# A nanobody against a bacterial plasmid stabilization system protein

The binder covers a patch of helices and neighboring strand on a bacterial plasmid stabilization system protein, where hydrophobic side chains lie among polar and charged ones.

Target sequence: MRALKWTSKALSDLARLFEFLAPVNRSAAARTVQSLTRAPETLLANPRIGEQLEEFQPRDVRRLLVGPYEMRYEIQGMTLYILRVWHVREDR

Starting nanobody (VHH): EVQLVESGGGVVQPGGSLRLSCAASGFTFSDNVMYWYRQAAGIERELIASIFGEVITDYVDSVKGRFTISRDNSENTMYLQMNSLRAEDTGLYYCAAASEGSGYVLFGIDADYWGQGTLVTVSS

Predicted complex (target, then binder):
Amino acid sequence: MRALKWTSKALSDLARLFEFLAPVNRSAAARTVQSLTRAPETLLANPRIGEQLEEFQPRDVRRLLVGPYEMRYEIQGMTLYILRVWHVREDR
Amino acid sequence: EVQLVESGGGVVQPGGSLRLSCAASGFTFSDNVMYWYRQAAGIERELIASIFGEVITDYVDSVKGRFTISRDNSENTMYLQMNSLRAEDTGLYYCAAASEGSGYVLFGIDADYWGQGTLVTVSS
């Protein structure tokens, strides 16, 4: 029913996170990135569990914390867009 | 113009292996989600694997552990390694790619570009 879509910036963020993590441990980096691709599936049932970011109103933009990572997403009707993915200590 | 050309199909016995290739041109290969689909006679196409980058992959349950999707960005080529083939794997295999349009679906249908298909026949 609800759709989950990734922006090109969000996919690029995942690729950047992999490239940052892979030199330390490539297998762990792959597992981390793969888990981040699945993490927003919980939003399909409960799209409003993330903290709303009021500076984006009237757009319904929220953040979801996944371990040390933040996922920024937007609700547009029946579609959820993953906008960005960061480590929580990254400068933005 | 976007072109996707599959190759590597053929006839193989059950338990055998095949490696499919998809040569891509006309778009930025490394920036797109790419897919393998298959279609058995009289059935709608089904998504069987997807890939973004090197490690962001997914598979339908029926092929997990047997099929491996991969890509070589320097050759603009995506691959599907198919092992432990079964009769039900028989069908026409298509590579496909998404456009950036209204966002990407990593684990579902979102393909805008299609190849012509390559036939895989698994027969005893």

The nanobody's CDR2 loop lies against the helices, while CDR3 also reaches the strand around target W6. Numbering runs sequentially along each chain, not by an antibody scheme, and residues are the binder's unless marked as the target's. All structures and binding outcomes here are computed, not measured. Each trial alters the baseline, the best design so far, which changes only when a variant beats it.

## Trial 1: E54Y, V55G, Y104N

In CDR2, E54 grazes target R26 and V55 rests on target F18. In CDR3, Y104 lies against target S8 and L11 and shares a backbone-to-backbone hydrogen bond with target W6. These substitutions may render the binder far less potent than the baseline, the prediction suggests. No reliable pose emerges; lost packing at 55 and 104 is a plausible cause.

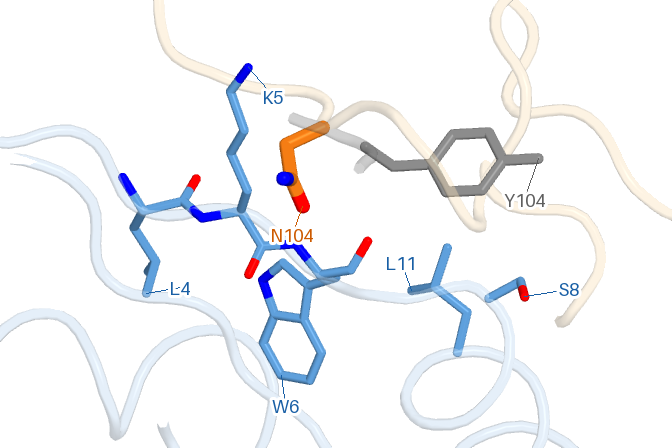
Y104N overlaid on the baseline pose, with the old side chain gray, the new one orange, and target residues including W6, S8 and L11 blue. Only one of the repeated predictions is pictured each time, with dashes for its possible hydrogen bonds; the text counts only contacts that most of the models share.

## Trial 2: V55A, I56M, F107Y

V55 touches target F18, I56 meets target L14 and V33, and CDR3's F107 covers target T37 and R38. The predicted affinity conferred by these substitutions trails that of the baseline. The new contacts are uncertain, though altering these hydrophobic side chains may loosen the fit.

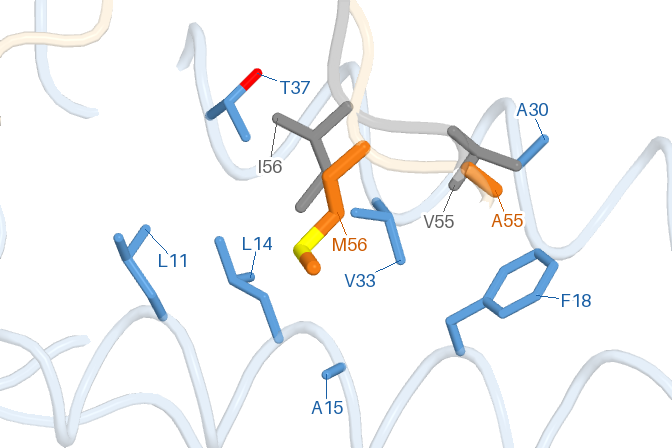
I56M and V55A near target L14, F18 and V33.

## Trial 3: L106G

L106 in CDR3 nestles among target W6, L11 and T37. This substitution is predicted to be strongly affinity-reducing. The variant cannot be placed confidently, but glycine probably leaves a hydrophobic gap and makes the loop floppier.

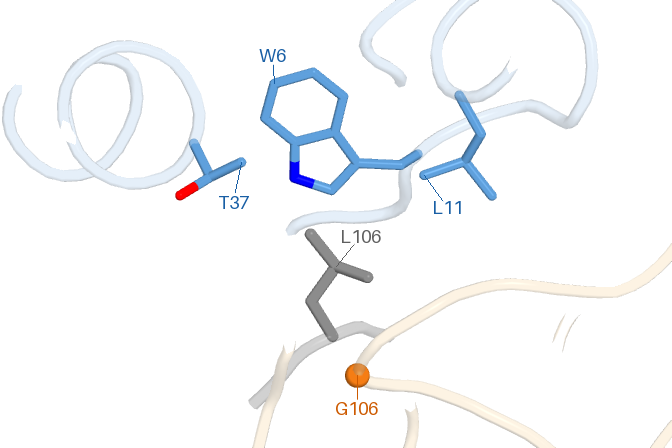
L106G among target W6, L11 and T37.

## Trial 4: E100D, G103D, Y104D

In CDR3, E100 hydrogen-bonds to target S8, G103 brushes target K5 and W6, and Y104 engages target W6, S8 and L11. If these substitutions go ahead, the baseline is expected to remain much the better binder. The pose is unresolved; clustered aspartates may repel each other and resist burial.

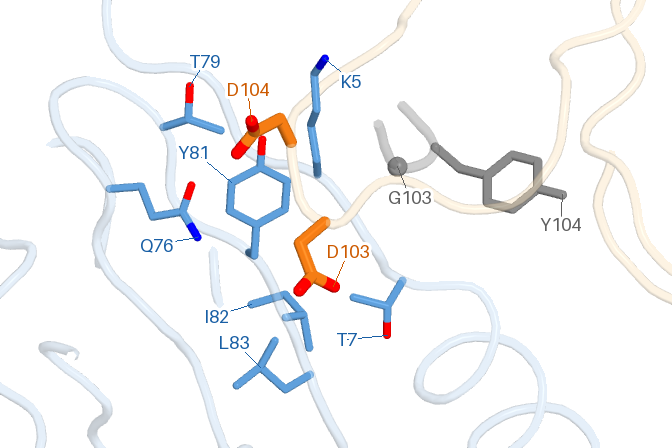
Y104D and G103D overlaid on the baseline pose, with target K5, T7 and Y81.

## Trial 5: Y104D

Only Y104 changes, giving up the ring that covers target S8 and L11. Y104D leaves the nanobody a weaker predicted binder. No dependable pose results, but a short, charged side chain seems a poor partner for leucine.

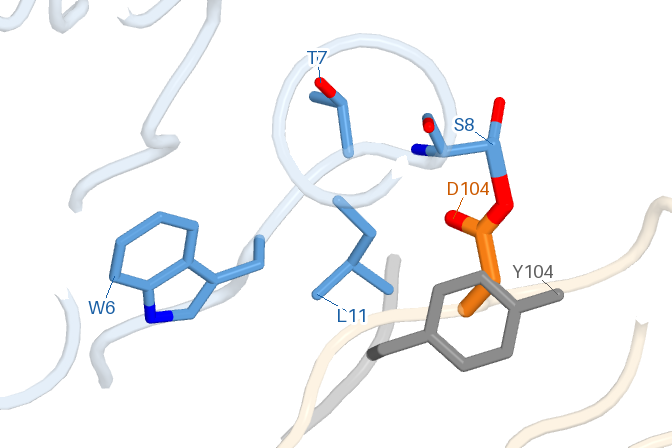
Y104D beside target W6, S8 and L11.

## Trial 6: F52M, Y104I, F107E

CDR2's F52 joins Y104 on target L11, while F107 lies over target T37 and R38. The variant shows greatly reduced binding in the prediction. Its placement is unclear, and removing these aromatic rings together probably costs packing surface.

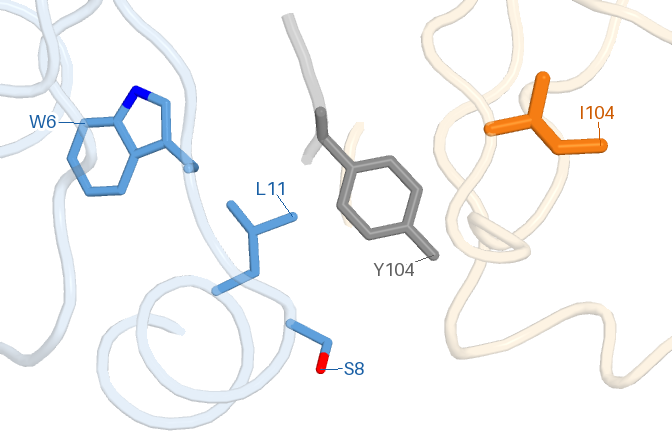
Y104I overlaid on the baseline pose, with target W6, S8 and L11.

## Trial 7: G103D, Y104W, V105D

This stretch follows the target strand: G103 skims target K5 and W6, Y104 bonds to target W6, and V105 leans on target K5. By prediction, the substitutions may render the binder less potent than the baseline. No trustworthy pose forms, and the bulkier ring's effect cannot be separated from that of the flanking charges.

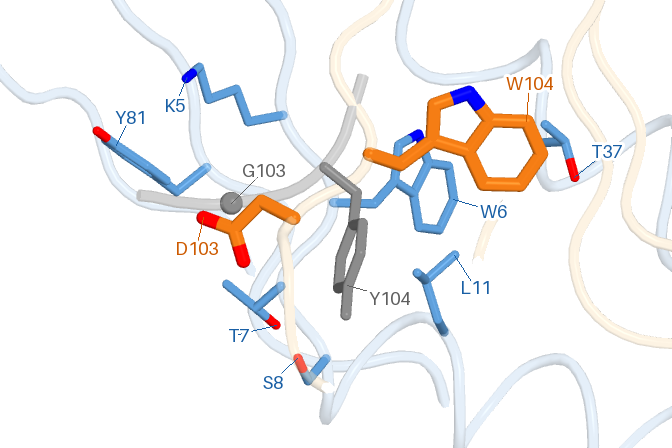
Y104W and G103D near target K5, W6 and L11.

## Trial 8: D58G

D58 in CDR2 forms a salt bridge with target R38. The predicted affinity conferred by D58G far exceeds that of the baseline, and the substitution is carried forward.

G58 makes no steady target contact. I56 gains contact with target A15, and T57 still hydrogen-bonds to target Q34, though no longer through the backbone. These changes hardly explain so large a gain. Glycine may let the loop settle into a shape worth more than the salt bridge.

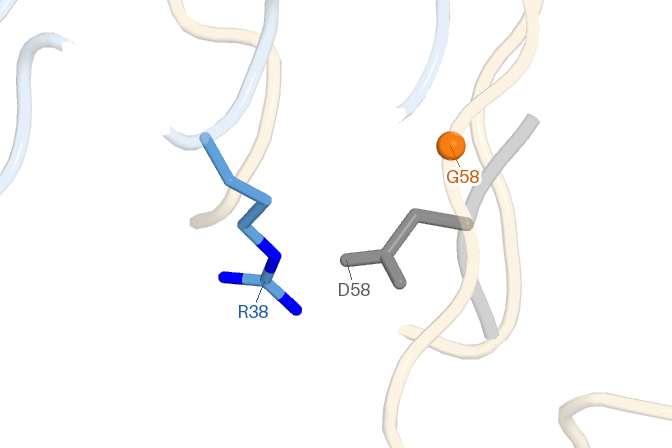
D58G beside target R38.

## Trial 9: I56Y, T57Q, L106R

I56 now touches target L14 and A15, T57 bonds to target Q34, and L106 sits among target W6, L11 and T37. The set is predicted to be strongly affinity-reducing. No clear pose emerges. Arginine in a hydrophobic site is a likely burden, though the CDR2 substitutions may contribute.

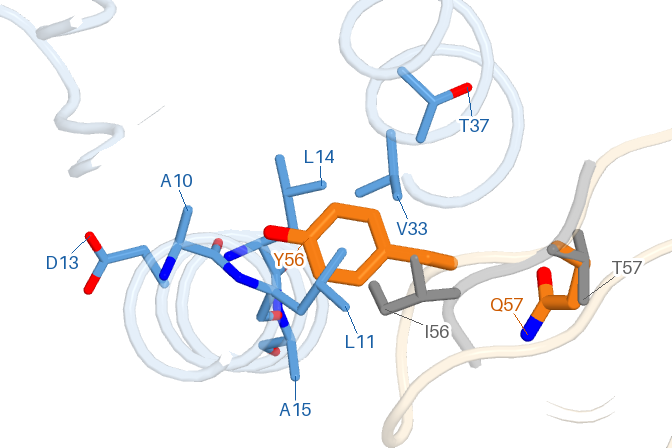
I56Y and T57Q overlaid on the baseline pose, with target L14, A15 and V33.

## Trial 10: I56L

I56, against target L14 and A15, becomes its isomer. If I56L goes ahead, the baseline is expected to be the better binder by far. L56 keeps those contacts and adds target L11, but T57 loses its hydrogen bond to target Q34. Moving the side chain's branch point may shift the loop, so extra contact need not mean better fit.

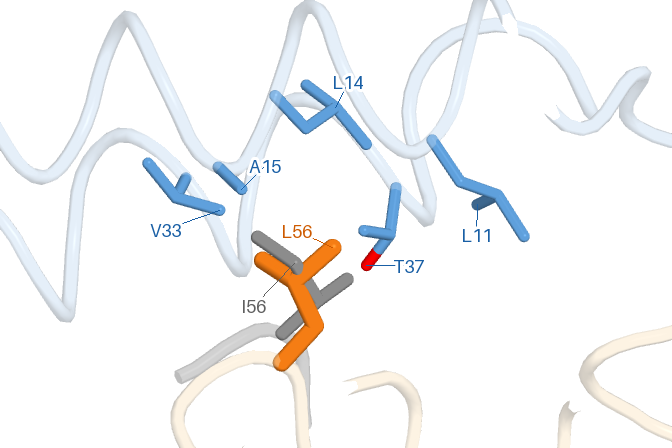
I56L among target L11, L14 and A15.

## Trial 11: V55G, A98E, E100G

V55 meets target A15 and F18, CDR3's A98 has no stable target contact, and E100 bonds to target S8. These substitutions leave a much weaker predicted binder. The pose is uncertain; the glycines remove contacting side chains, and E98 might disturb the loop's base.

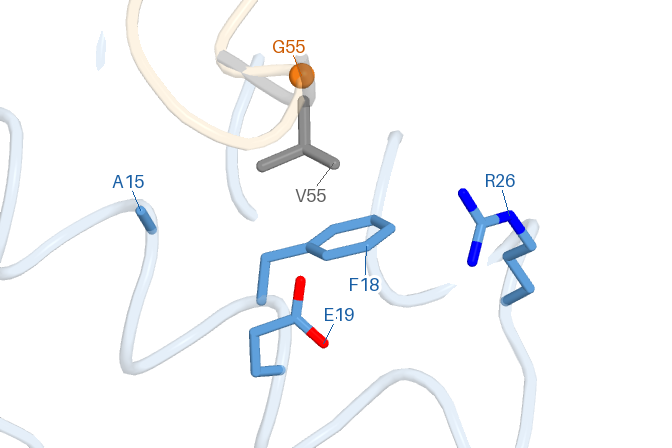
V55G overlaid on the baseline pose, with target A15 and F18.

## Trial 12: Y104K

Y104 pairs with the backbone of target W6 and covers target L11. The Y104K variant shows sharply reduced predicted binding. It has no reliable placement. Taken with Y104D, this suggests that neither charge suits the spot.

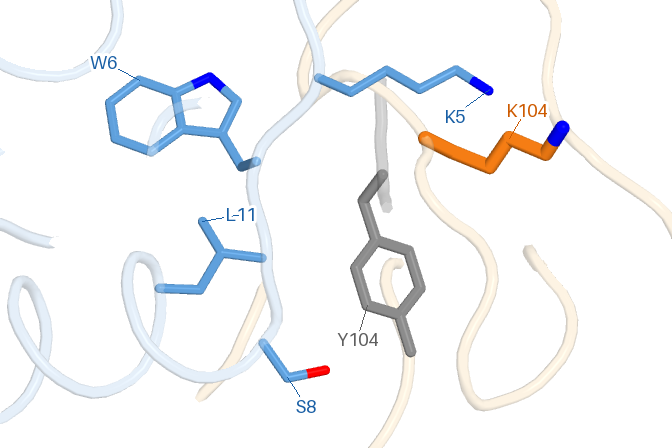
Y104K overlaid on the baseline pose, with target K5, W6 and L11.

## Trial 13: F52Y, V55L, Y59D

In CDR2, F52 touches target L11, V55 meets target A15 and F18, and Y59 makes a backbone hydrogen bond to target R38. The modelling suggests these substitutions may render the binder more potent than the baseline, and all are carried forward.

Y52 stays on target L11 and adds a hydrogen bond to target S12. L55 spreads across target L14, A15, F18 and V33, while D59 keeps the backbone bond. I56 leaves target L14 and A15, and T57 trades its bond to target Q34 for a backbone bond to target T37. The added hydroxyl and longer hydrophobic side chain plausibly help, but neither is tested alone.

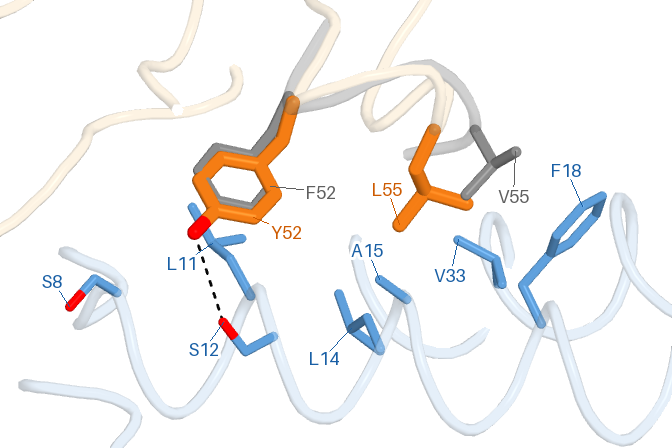
V55L and F52Y with target L11, S12, L14, F18 and V33.

## Trial 14: Y52F, E100D, Y104R

Y52 bonds to target S12, E100 to target S8, and Y104 to target W6, with both rings on target L11. The predicted affinity of this variant trails the baseline's by a wide margin. Its contacts are unresolved, but charge at 104 and the missing hydroxyl at 52 are reasonable suspects.

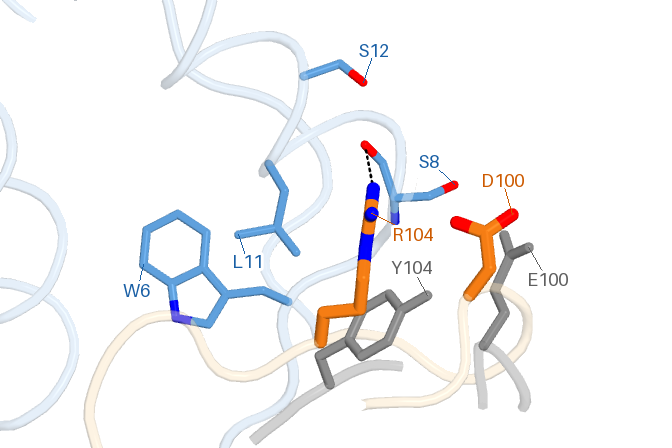
Y104R and E100D near target W6, S8 and L11.

## Trial 15: Y104M

Y104, lying on target S8 and L11, becomes a flexible, uncharged residue. This substitution is predicted to be affinity-reducing. M104 retains those contacts and the backbone bond to target W6, but Y52 loses its bond to target S12. The rigid ring may help position its neighbors at the interface.

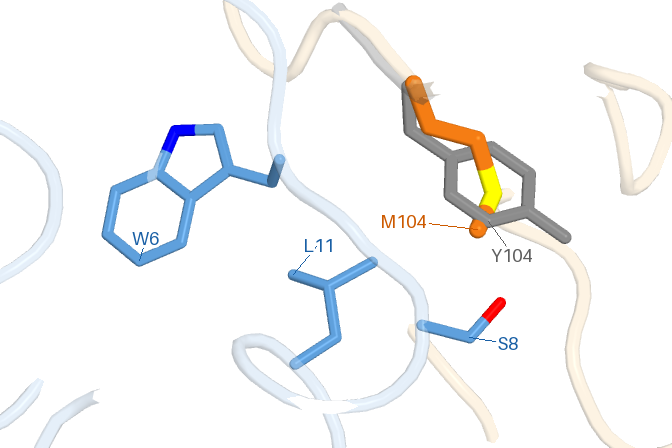
Y104M beside target W6, S8 and L11.

## Trial 16: V105Y

V105 rests against target K5. If V105Y goes ahead, the baseline is expected to remain the better binder. Y105 keeps that contact and also reaches target A3, so the contacts do not explain the decline.

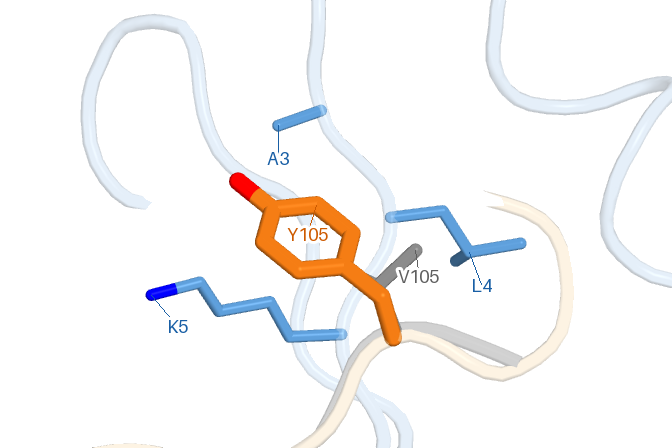
V105Y beside target A3, L4 and K5.

## Trial 17: Y52L, G58L, V105E

Y52 engages target L11 and S12, G58 grazes target Q34, and V105 touches target K5. These substitutions leave a far weaker predicted binder. No convincing pose appears. Leucine cannot replace the hydroxyl's hydrogen bond at 52, and at 58 it may restrict the loop.

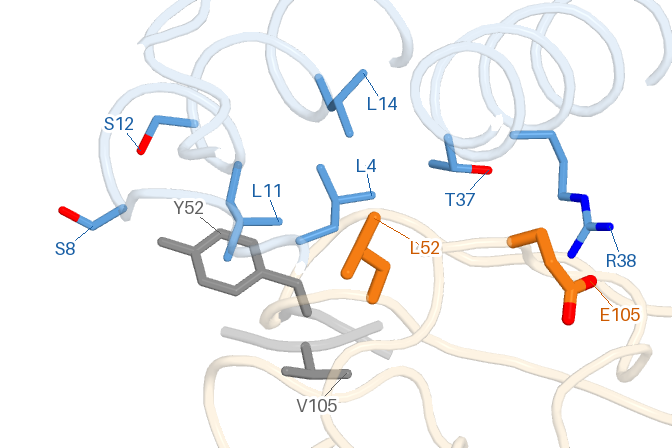
Y52L and V105E with target L4, L11 and S12.

## The best design and what the target wants

The best design comes from trial 13 and carries F52Y, V55L, D58G and Y59D. It is predicted to bind far better than the starting nanobody, with moderate confidence in the modelled interface.

Final sequence: EVQLVESGGGVVQPGGSLRLSCAASGFTFSDNVMYWYRQAAGIERELIASIYGELITGDVDSVKGRFTISRDNSENTMYLQMNSLRAEDTGLYYCAAASEGSGYVLFGIDADYWGQGTLVTVSS

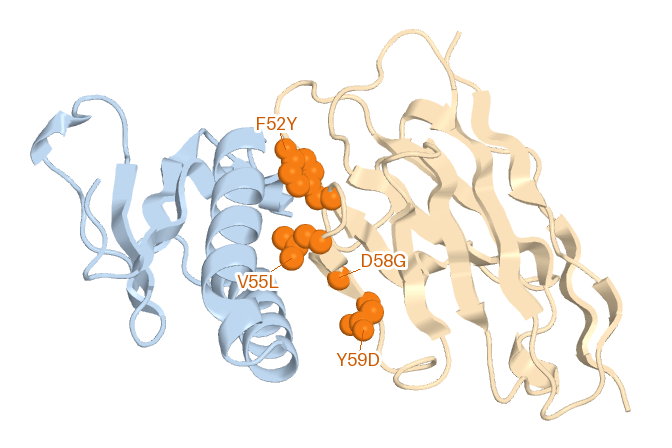
The final complex, with the target pale blue, the binder pale orange, and side chains that differ from the start as orange spheres.

In CDR3, the predictions favor hydrophobic cover around target L11, with leucine at 106 and tyrosine at 104, whose backbone pairs with target W6. The favored design also keeps V105 on target K5, F107 over target T37 and R38, and E100 bonded to target S8, although 100 and 107 are never varied alone.

In CDR2, they favor glycine at 58 and, before L55 is introduced, isoleucine over leucine at 56. Y52, bonding to target S12, and L55, filling the patch around target F18, are supported as a set with D59. Backbone hydrogen bonds link I56, T57 and D59 to target Q34, T37 and R38, respectively.

The predictions argue against charge or methionine at 104, removing the side chain at 106, and tyrosine at 105. They also caution against assuming that a salt bridge or an extra contact makes a better binder.